The starting design is an 84-residue minibinder with three helices, set against a polyketide cyclase/dehydrase from Pentapetalae. Its second helix supplies most of the interface, and its first helix adds contacts with the target's loops.

Starting design: MTAEEFLELFDKLAKVLEEEMAGLSEDNKYKVRMALFRILVRFLDLVMENEDDPASVEEILKELGEALDRVRDFIKRLKEEERQ

Target: MSSNQCGSSLVQTIDAPLSLVWSIIRRFDHPQAYKQFVKSCSLSFGDGDIGSVREVMVVSGLPAATSTERLDQLDDELHVMMVSIIGGDHRLVNYRSTVTLHEIDEEVSGGGKTVVVESYVVDVPDGSSKEDTCSFADMIIGCNLRSLARVTEKMAKL

Folding the sequences together gives this model.
Amino acid sequence: MSSNQCGSSLVQTIDAPLSLVWSIIRRFDHPQAYKQFVKSCSLSFGDGDIGSVREVMVVSGLPAATSTERLDQLDDELHVMMVSIIGGDHRLVNYRSTVTLHEIDEEVSGGGKTVVVESYVVDVPDGSSKEDTCSFADMIIGCNLRSLARVTEKMAKL
Amino acid sequence: MTAEEFLELFDKLAKVLEEEMAGLSEDNKYKVRMALFRILVRFLDLVMENEDDPASVEEILKELGEALDRVRDFIKRLKEEERQ
Repeated sequence: MSSNQCGSSLVQTIDAPLSLVWSIIRRFDHPQAYKQFVKSCSLSFGDGDIGSVREVMVVSGLPAATSTERLDQLDDELHVMMVSIIGGDHRLVNYRSTVTLHEIDEEVSGGGKTVVVESYVVDVPDGSSKEDTCSFADMIIGCNLRSLARVTEKMAKL
Repeated sequence: MTAEEFLELFDKLAKVLEEEMAGLSEDNKYKVRMALFRILVRFLDLVMENEDDPASVEEILKELGEALDRVRDFIKRLKEEERQ
């Protein structure tokens, strides 16, 4: 059961300063700033700090309509964010993710670029394969990170 | 075409397909929703990559229509299987 898990790490390079990228991704109560599938989000517990719980509603066409998620860690100095999915009408069981941001400093560009690493682990339900479970999660995370890049890169050019 | 415009269009199309799934088991509805999600991700990426190219819209919408037709065929096959 707990030994039947899968996980992955996705890496996204963003041509925008780390502080700008962090300012968007850290908003636990407003993931729709970069997550295109989120229709609405509200806090059901907490004020957006560690231990807060958000209720996410997603657009039509996904194999779920809702997700309940808890903020486990938010470190503004180290740029670490950890989130667990604790409920919803999806098949992601015991999903927990860690996002870290890293700066690449380029002298010519006059500013740094950001590398975002998002890693997760999730249980594979009985009757599902590791490949199917992680493929679903990888598609969501990949789409969200590409969107984060597009949003923050546009903001950096303004 | 913007991502917002695409998502609004996709929402309408997905609702039509939800009606076409009526009567399927919950497991088979899940399979159809996963197929729709793969289409959503694929075409959202295409829309976002081409948002500055209005000439791309016709080709994207044609390919989307073909992908959704394959989902309709999939729904039909699942309904035939459940009649057994």

All structures and binding effects here are predicted by computation, and none is an experimental finding.

Binder Phe37 sits in a hydrophobic patch made of the target's own Phe37, Leu62, Pro63, Phe136, Met139 and Ile140. Farther out, binder Asp27, Asp45 and Glu51 form salt bridges with target Arg91, Arg146 and Lys154, respectively. Each trial makes substitutions in the best binder so far, called the reference.

Problem: Binder Leu36 grazes target Gly61, while binder Phe37 occupies the hydrophobic patch and shares a backbone hydrogen bond with that glycine. What do p.Leu36Thr and p.Phe37Trp do together?

Solution: Predicted binding is reduced, and the reference stays. The threonine still only grazes target Gly61, while the tryptophan loses target Met139 and the backbone bond. The larger ring may fit poorly, but its effect cannot be separated from the threonine's.

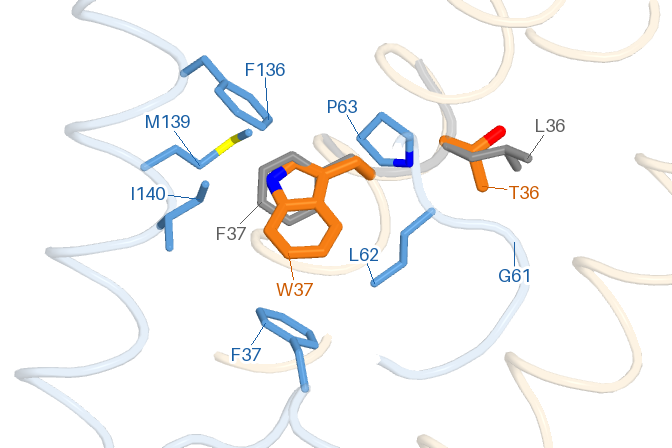
Substitutions p.Leu36Thr and p.Phe37Trp near target Gly61, Phe136 and Met139, with old side chains gray, new ones orange and target residues blue. The close-ups each come from a single predicted structure, whose polar contacts are dashed; the description keeps to bonds found in a majority of the models.

Problem: Binder Met48 rests against target Ser147 and Arg150. How does p.Met48Gln fare?

Solution: Computed binding goes up, making this the new reference. Gln48 hydrogen-bonds to target Gln36 and Arg150, and binder Asp11 gains a bond to the backbone of target Ser60. An amide plausibly suits this polar edge when such partners are within reach.

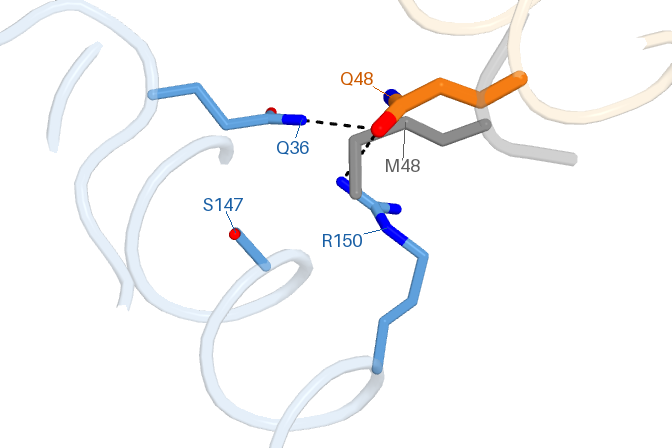
Substitution p.Met48Gln beside target Gln36, Ser147 and Arg150.

Problem: Binder Phe37 touches the whole hydrophobic patch. What happens when p.Phe37Met exchanges its ring for a flexible chain?

Solution: Predicted binding is essentially unchanged, so the reference stands. Methionine gives up target Phe37 and the bond to target Gly61 but reaches the rest of the patch, suggesting that a ring is dispensable.

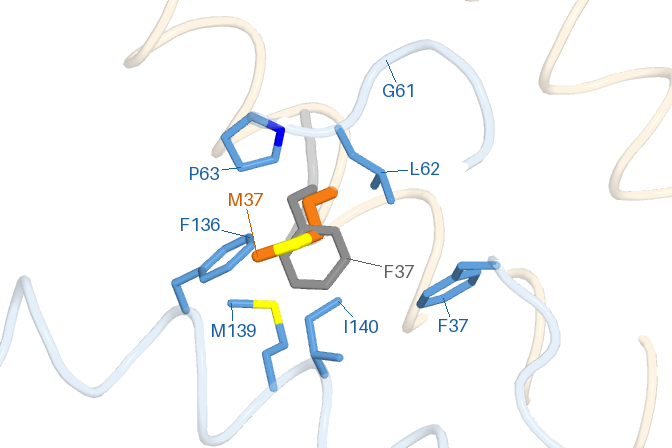
Substitution p.Phe37Met among target Phe37, Leu62, Pro63 and Phe136.

Problem: Binder Leu40, in the second helix, leans on target Phe37. What follows from p.Leu40Arg?

Solution: Computed binding goes down sharply, and leucine stays. Arginine touches target Phe37 and Leu62 and bonds to the backbone of target Ser60, but the backbone bond between binder Phe37 and target Gly61 disappears. Placing a charge among nonpolar side chains probably costs more than the new bond repays.

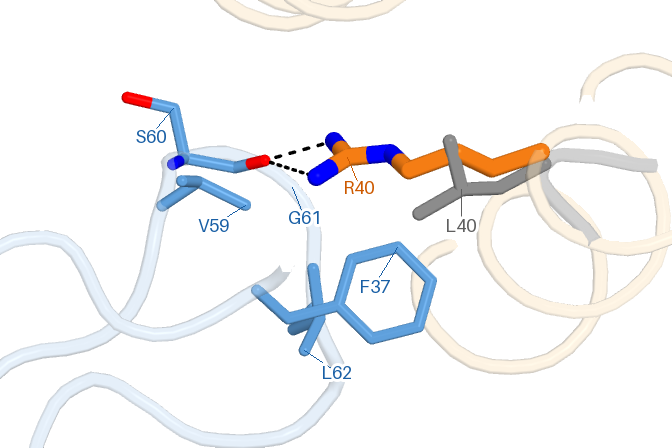
Substitution p.Leu40Arg near target Phe37, Ser60 and Leu62.

Problem: Binder Phe37 still spans the patch, from target Phe37 to Ile140. What does p.Phe37Leu do?

Solution: Predicted binding is improved, and leucine enters the reference. It keeps the same partners as methionine does, while binder Arg33 gains target Gly61 and Leu62, and binder Leu40 also reaches Leu62. A compact side chain may let the helix settle against this loop.

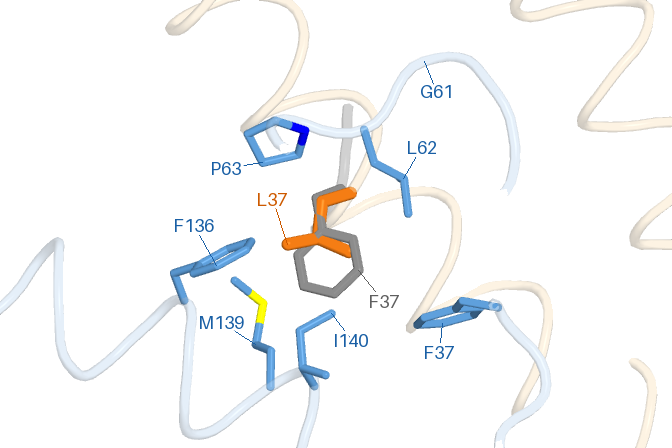
Substitution p.Phe37Leu among target Gly61, Leu62, Pro63 and Phe136.

Problem: In the first helix, binder Asp11 hydrogen-bonds to both the side chain and backbone of target Ser60. What comes of p.Asp11His?

Solution: The substitution reduces predicted binding and is dropped. Histidine keeps one bond to the serine but loses the backbone bond, and binder Leu7 and Ala14 each lose a contact. The small carboxylate seems to fit this loop better.

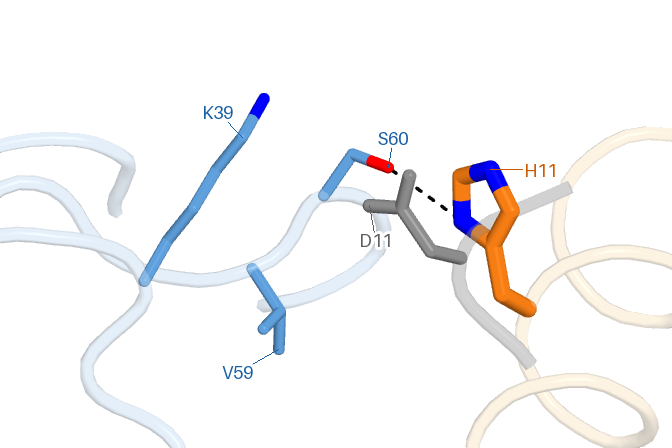
Substitution p.Asp11His beside target Lys39, Val59 and Ser60.

Problem: Binder Lys15 touches target Ser60 and lies near the like charge of target Lys39. Binder Arg33 runs along target Gly61, Leu62 and Pro63. How do p.Lys15Thr and p.Arg33Phe fare?

Solution: Computed binding goes down, and neither is kept. Threonine removes the charge pairing but scarcely reaches the serine, phenylalanine keeps the arginine's partners, and binder Gln48 loses its bond to target Gln36. The contacts do not show which substitution is responsible.

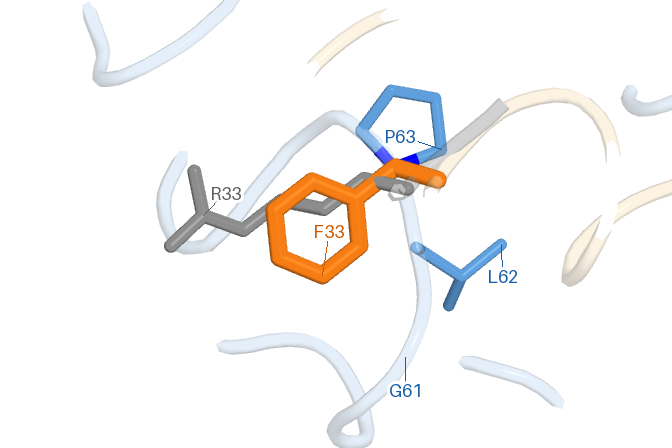
Substitution p.Arg33Phe along target Gly61, Leu62 and Pro63.

Problem: Binder Met34 contacts target Pro63 and Phe136, and binder Val41 meets target Phe37. What is the effect of p.Met34Asn with p.Val41Trp?

Solution: Predicted binding is greatly reduced, so the reference holds. Asparagine loses target Phe136, and tryptophan trades target Phe37 for Met139. Lost hydrophobic cover, excess bulk or both could be the cause.

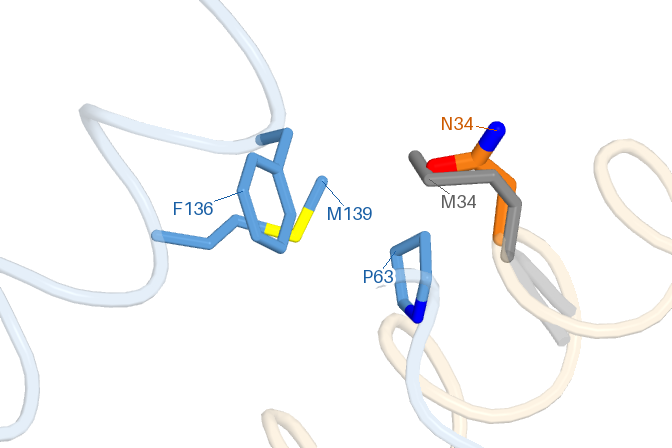
Substitution p.Met34Asn near target Pro63, Phe136 and Met139.

Problem: Binder Ala14 sits against target Ser60, and binder Leu37 lies in the hydrophobic patch. Where do p.Ala14Leu and p.Leu37Asp lead?

Solution: Computed binding goes down steeply, and both are discarded. The variant cannot be placed reliably on the target, so its contacts are unknown. Burying a carboxylate is a likely penalty, though the larger residue at binder position 14 may also crowd the loop.

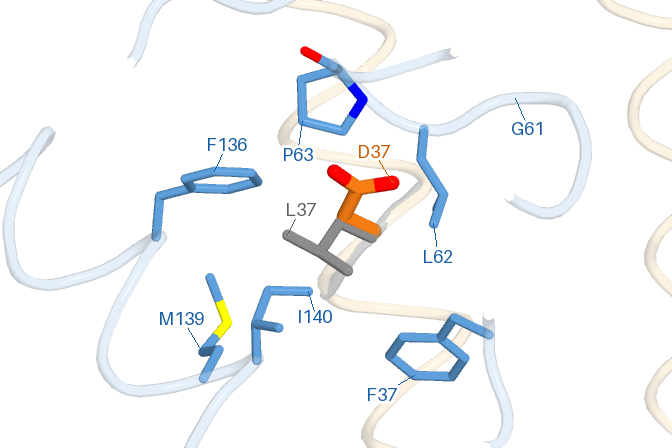
Substitution p.Leu37Asp, laid onto the earlier design's pose, near target Leu62, Phe136 and Ile140.

Problem: Binder Leu7 touches target Gln36 and Phe37, and binder Leu36 rests on target Gly61. What do p.Leu7Val and p.Leu36Asn bring?

Solution: The pair improves predicted binding and joins the reference. Valine keeps target Gln36, and asparagine hydrogen-bonds to the backbone of target Gly61. Binder Ala3 gains target Gln36 and binder Phe10 gains target Val59 and Leu62, although binder Gln48 loses its bond to target Arg150. Both the new bond and a closer first helix may contribute.

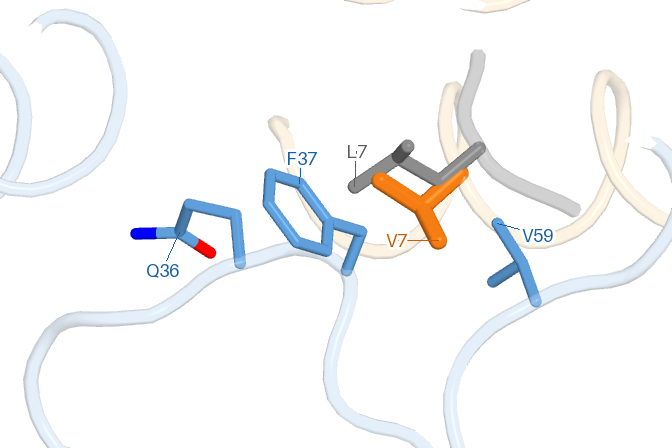
Substitution p.Leu7Val near target Gln36, Phe37 and Val59.

Problem: Binder Asp11 now forms a salt bridge with target Lys39, touches target Val59 and bonds to target Ser60. How does p.Asp11Gln compare?

Solution: Predicted binding is reduced, and aspartate stays. Glutamine retains the valine contact and the bond to the serine's backbone, but loses the salt bridge and the side-chain bond. As with histidine, the result suggests a preference for a short, acidic residue.

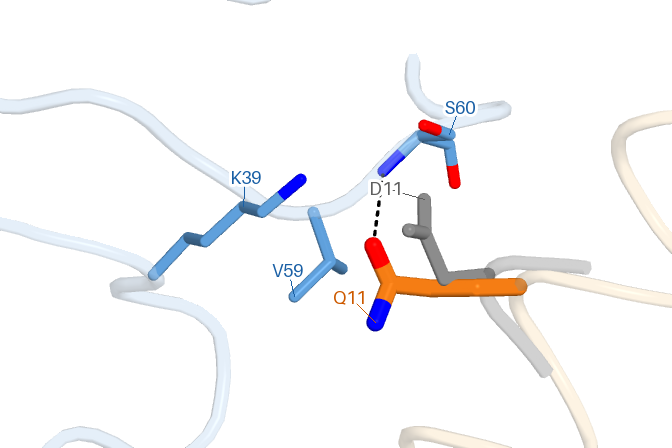
Substitution p.Asp11Gln beside target Lys39, Val59 and Ser60.

Problem: Binder Arg38 lies against target Met139. What results from p.Arg38Lys?

Solution: Computed binding holds about level, and the reference is retained. Lysine makes the same contact, probably because both residues offer a long aliphatic stem.

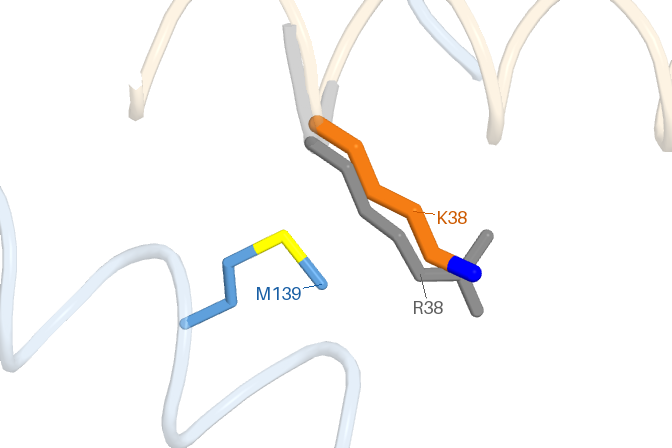
Substitution p.Arg38Lys beside target Met139.

Problem: Binder Phe43, in the second helix, and Arg83, in the third, have no lasting contact with the target. What do p.Phe43Tyr and p.Arg83Asn do?

Solution: They leave predicted binding about unchanged and are not carried forward. Neither new residue engages the target, and binder Phe10 loses target Val59 at no evident cost.

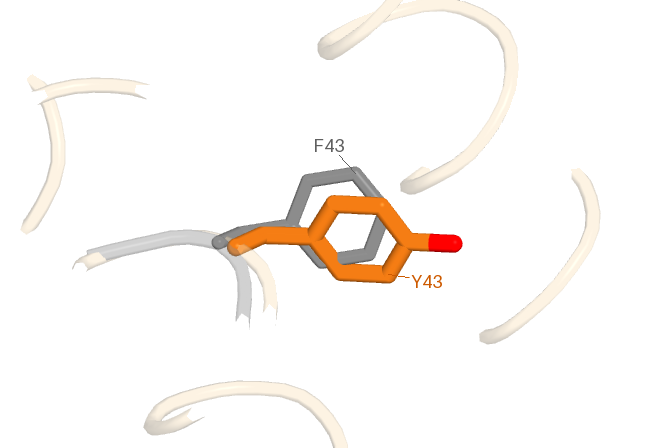
Substitution p.Phe43Tyr, with no target residue close enough to draw.

Problem: Binder Arg70, in the third helix, has no regular partner on the target. How does p.Arg70Ala fare?

Solution: Computed binding hardly moves, so arginine remains. Alanine is likewise outside the interface, which probably explains the result.

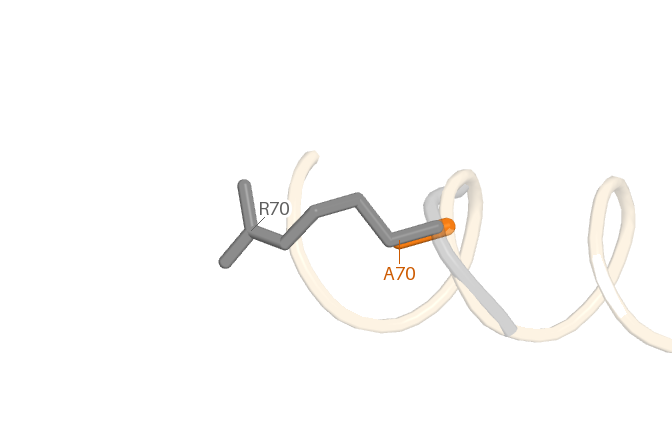
Substitution p.Arg70Ala, with no target residue near enough to show.

Problem: Binder Leu37 contacts target Leu62, Pro63, Phe136, Met139 and Ile140. What happens when p.Leu37Phe restores the ring?

Solution: Predicted binding is roughly unchanged, and leucine stays. Phenylalanine keeps those partners and adds target Phe37. Leucine's earlier advantage may depend on its surroundings, which now include binder Val7 and Asn36.

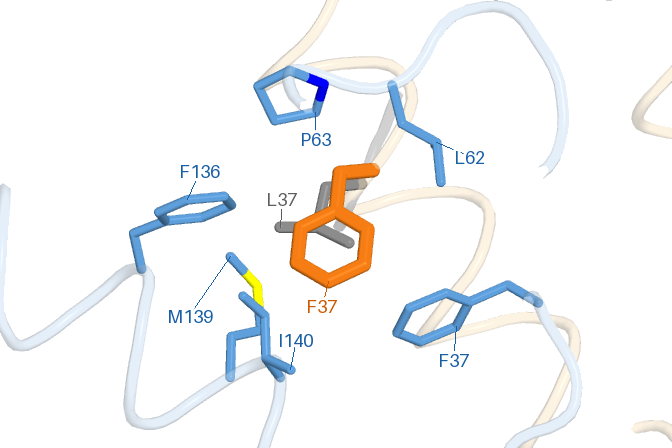
Substitution p.Leu37Phe among target Phe37, Leu62, Phe136 and Met139.

Problem: Binder Arg38 touches target Met139, while binder Arg83 has no stable contact. What comes of combining p.Arg38Lys and p.Arg83Asn?

Solution: There is no appreciable shift in computed binding, and the reference stands. Lysine keeps the methionine contact and asparagine finds no partner, as in their earlier trials.

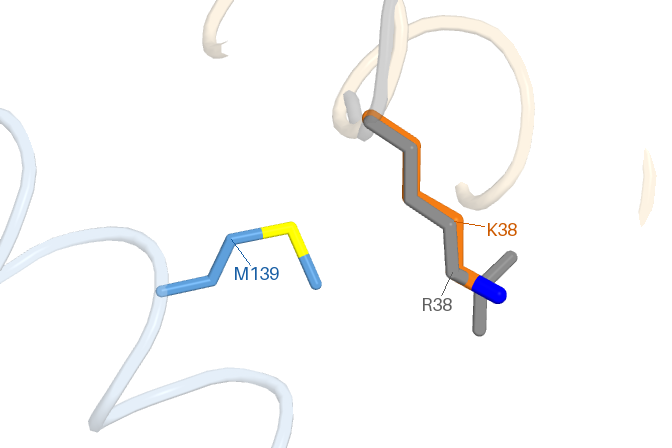
Substitution p.Arg38Lys next to target Met139.

Problem: Binder Val41 now rests on target Cys143. What does p.Val41Leu do?

Solution: Predicted binding is about the same, so valine is kept. Leucine adds target Phe37, Met139 and Ile140, but binder Leu37 loses that methionine. The two side chains may simply be sharing out one surface.

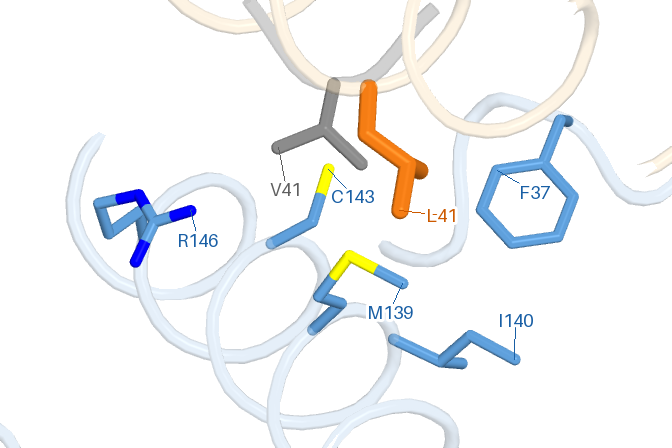
Substitution p.Val41Leu near target Phe37, Met139, Ile140 and Cys143.

Problem: Binder Leu13 makes no lasting target contact, while binder Gln48 now bonds to target Ser147 and touches target Arg150. How do p.Leu13Lys and p.Gln48Met fare?

Solution: Computed binding stays about level, and neither is adopted. Lysine remains off the interface, while methionine touches both target residues and bonds to Arg150 through backbone. Glutamine's earlier advantage may have faded with its original hydrogen bonds, though the paired substitution leaves this uncertain.

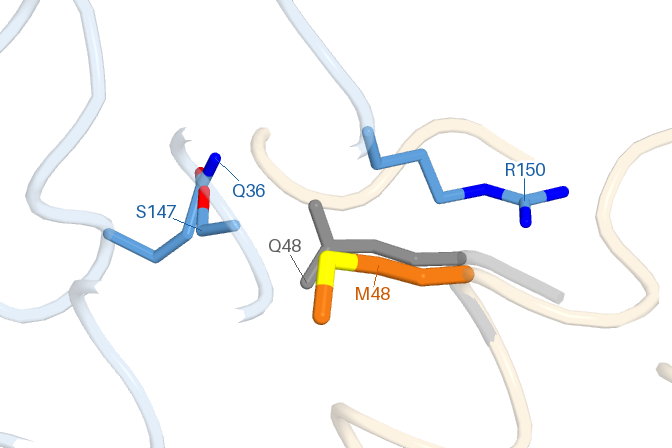
Substitution p.Gln48Met beside target Gln36, Ser147 and Arg150.

The best design overall carries p.Leu7Val, p.Leu36Asn, p.Phe37Leu and p.Met48Gln. Its predicted binding is greatly improved over the start, and its interface is modelled with confidence.

Final design: MTAEEFVELFDKLAKVLEEEMAGLSEDNKYKVRMANLRILVRFLDLVQENEDDPASVEEILKELGEALDRVRDFIKRLKEEERQ

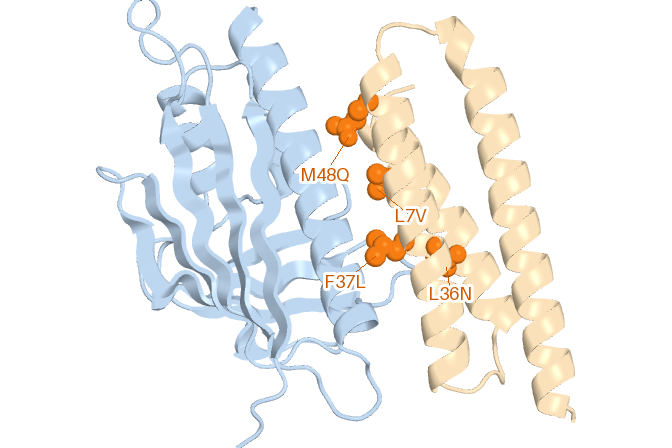
The final complex, with the target pale blue, the binder pale orange and side chains that differ from the start as orange spheres.

What does this target want from a binder? The predictions favor a nonpolar face on the second helix, at binder positions 34, 37, 40 and 41, covering the target's hydrophobic patch. Leucine at 37 matches or beats phenylalanine, depending on context, and either valine or leucine serves at 41.

Along the target loop from Val59 to Pro63, they favor aspartate at binder position 11, which also reaches target Lys39, and asparagine at binder position 36 in combination with valine at 7. At the polar edge, binder Gln48 helps in one setting and appears interchangeable with methionine in another. Binder Asp27, Asp45, Glu49 and Glu51 pair with basic target residues, although no trial tests them.

The predictions disfavor charge at binder position 40 and probably at 37, as well as histidine or glutamine at 11. Tryptophan at 37 or 41, asparagine at 34, and threonine at 15 with phenylalanine at 33 all deserve caution, though each appears only in a paired trial. Substitutions away from the interface leave computed binding much as it is.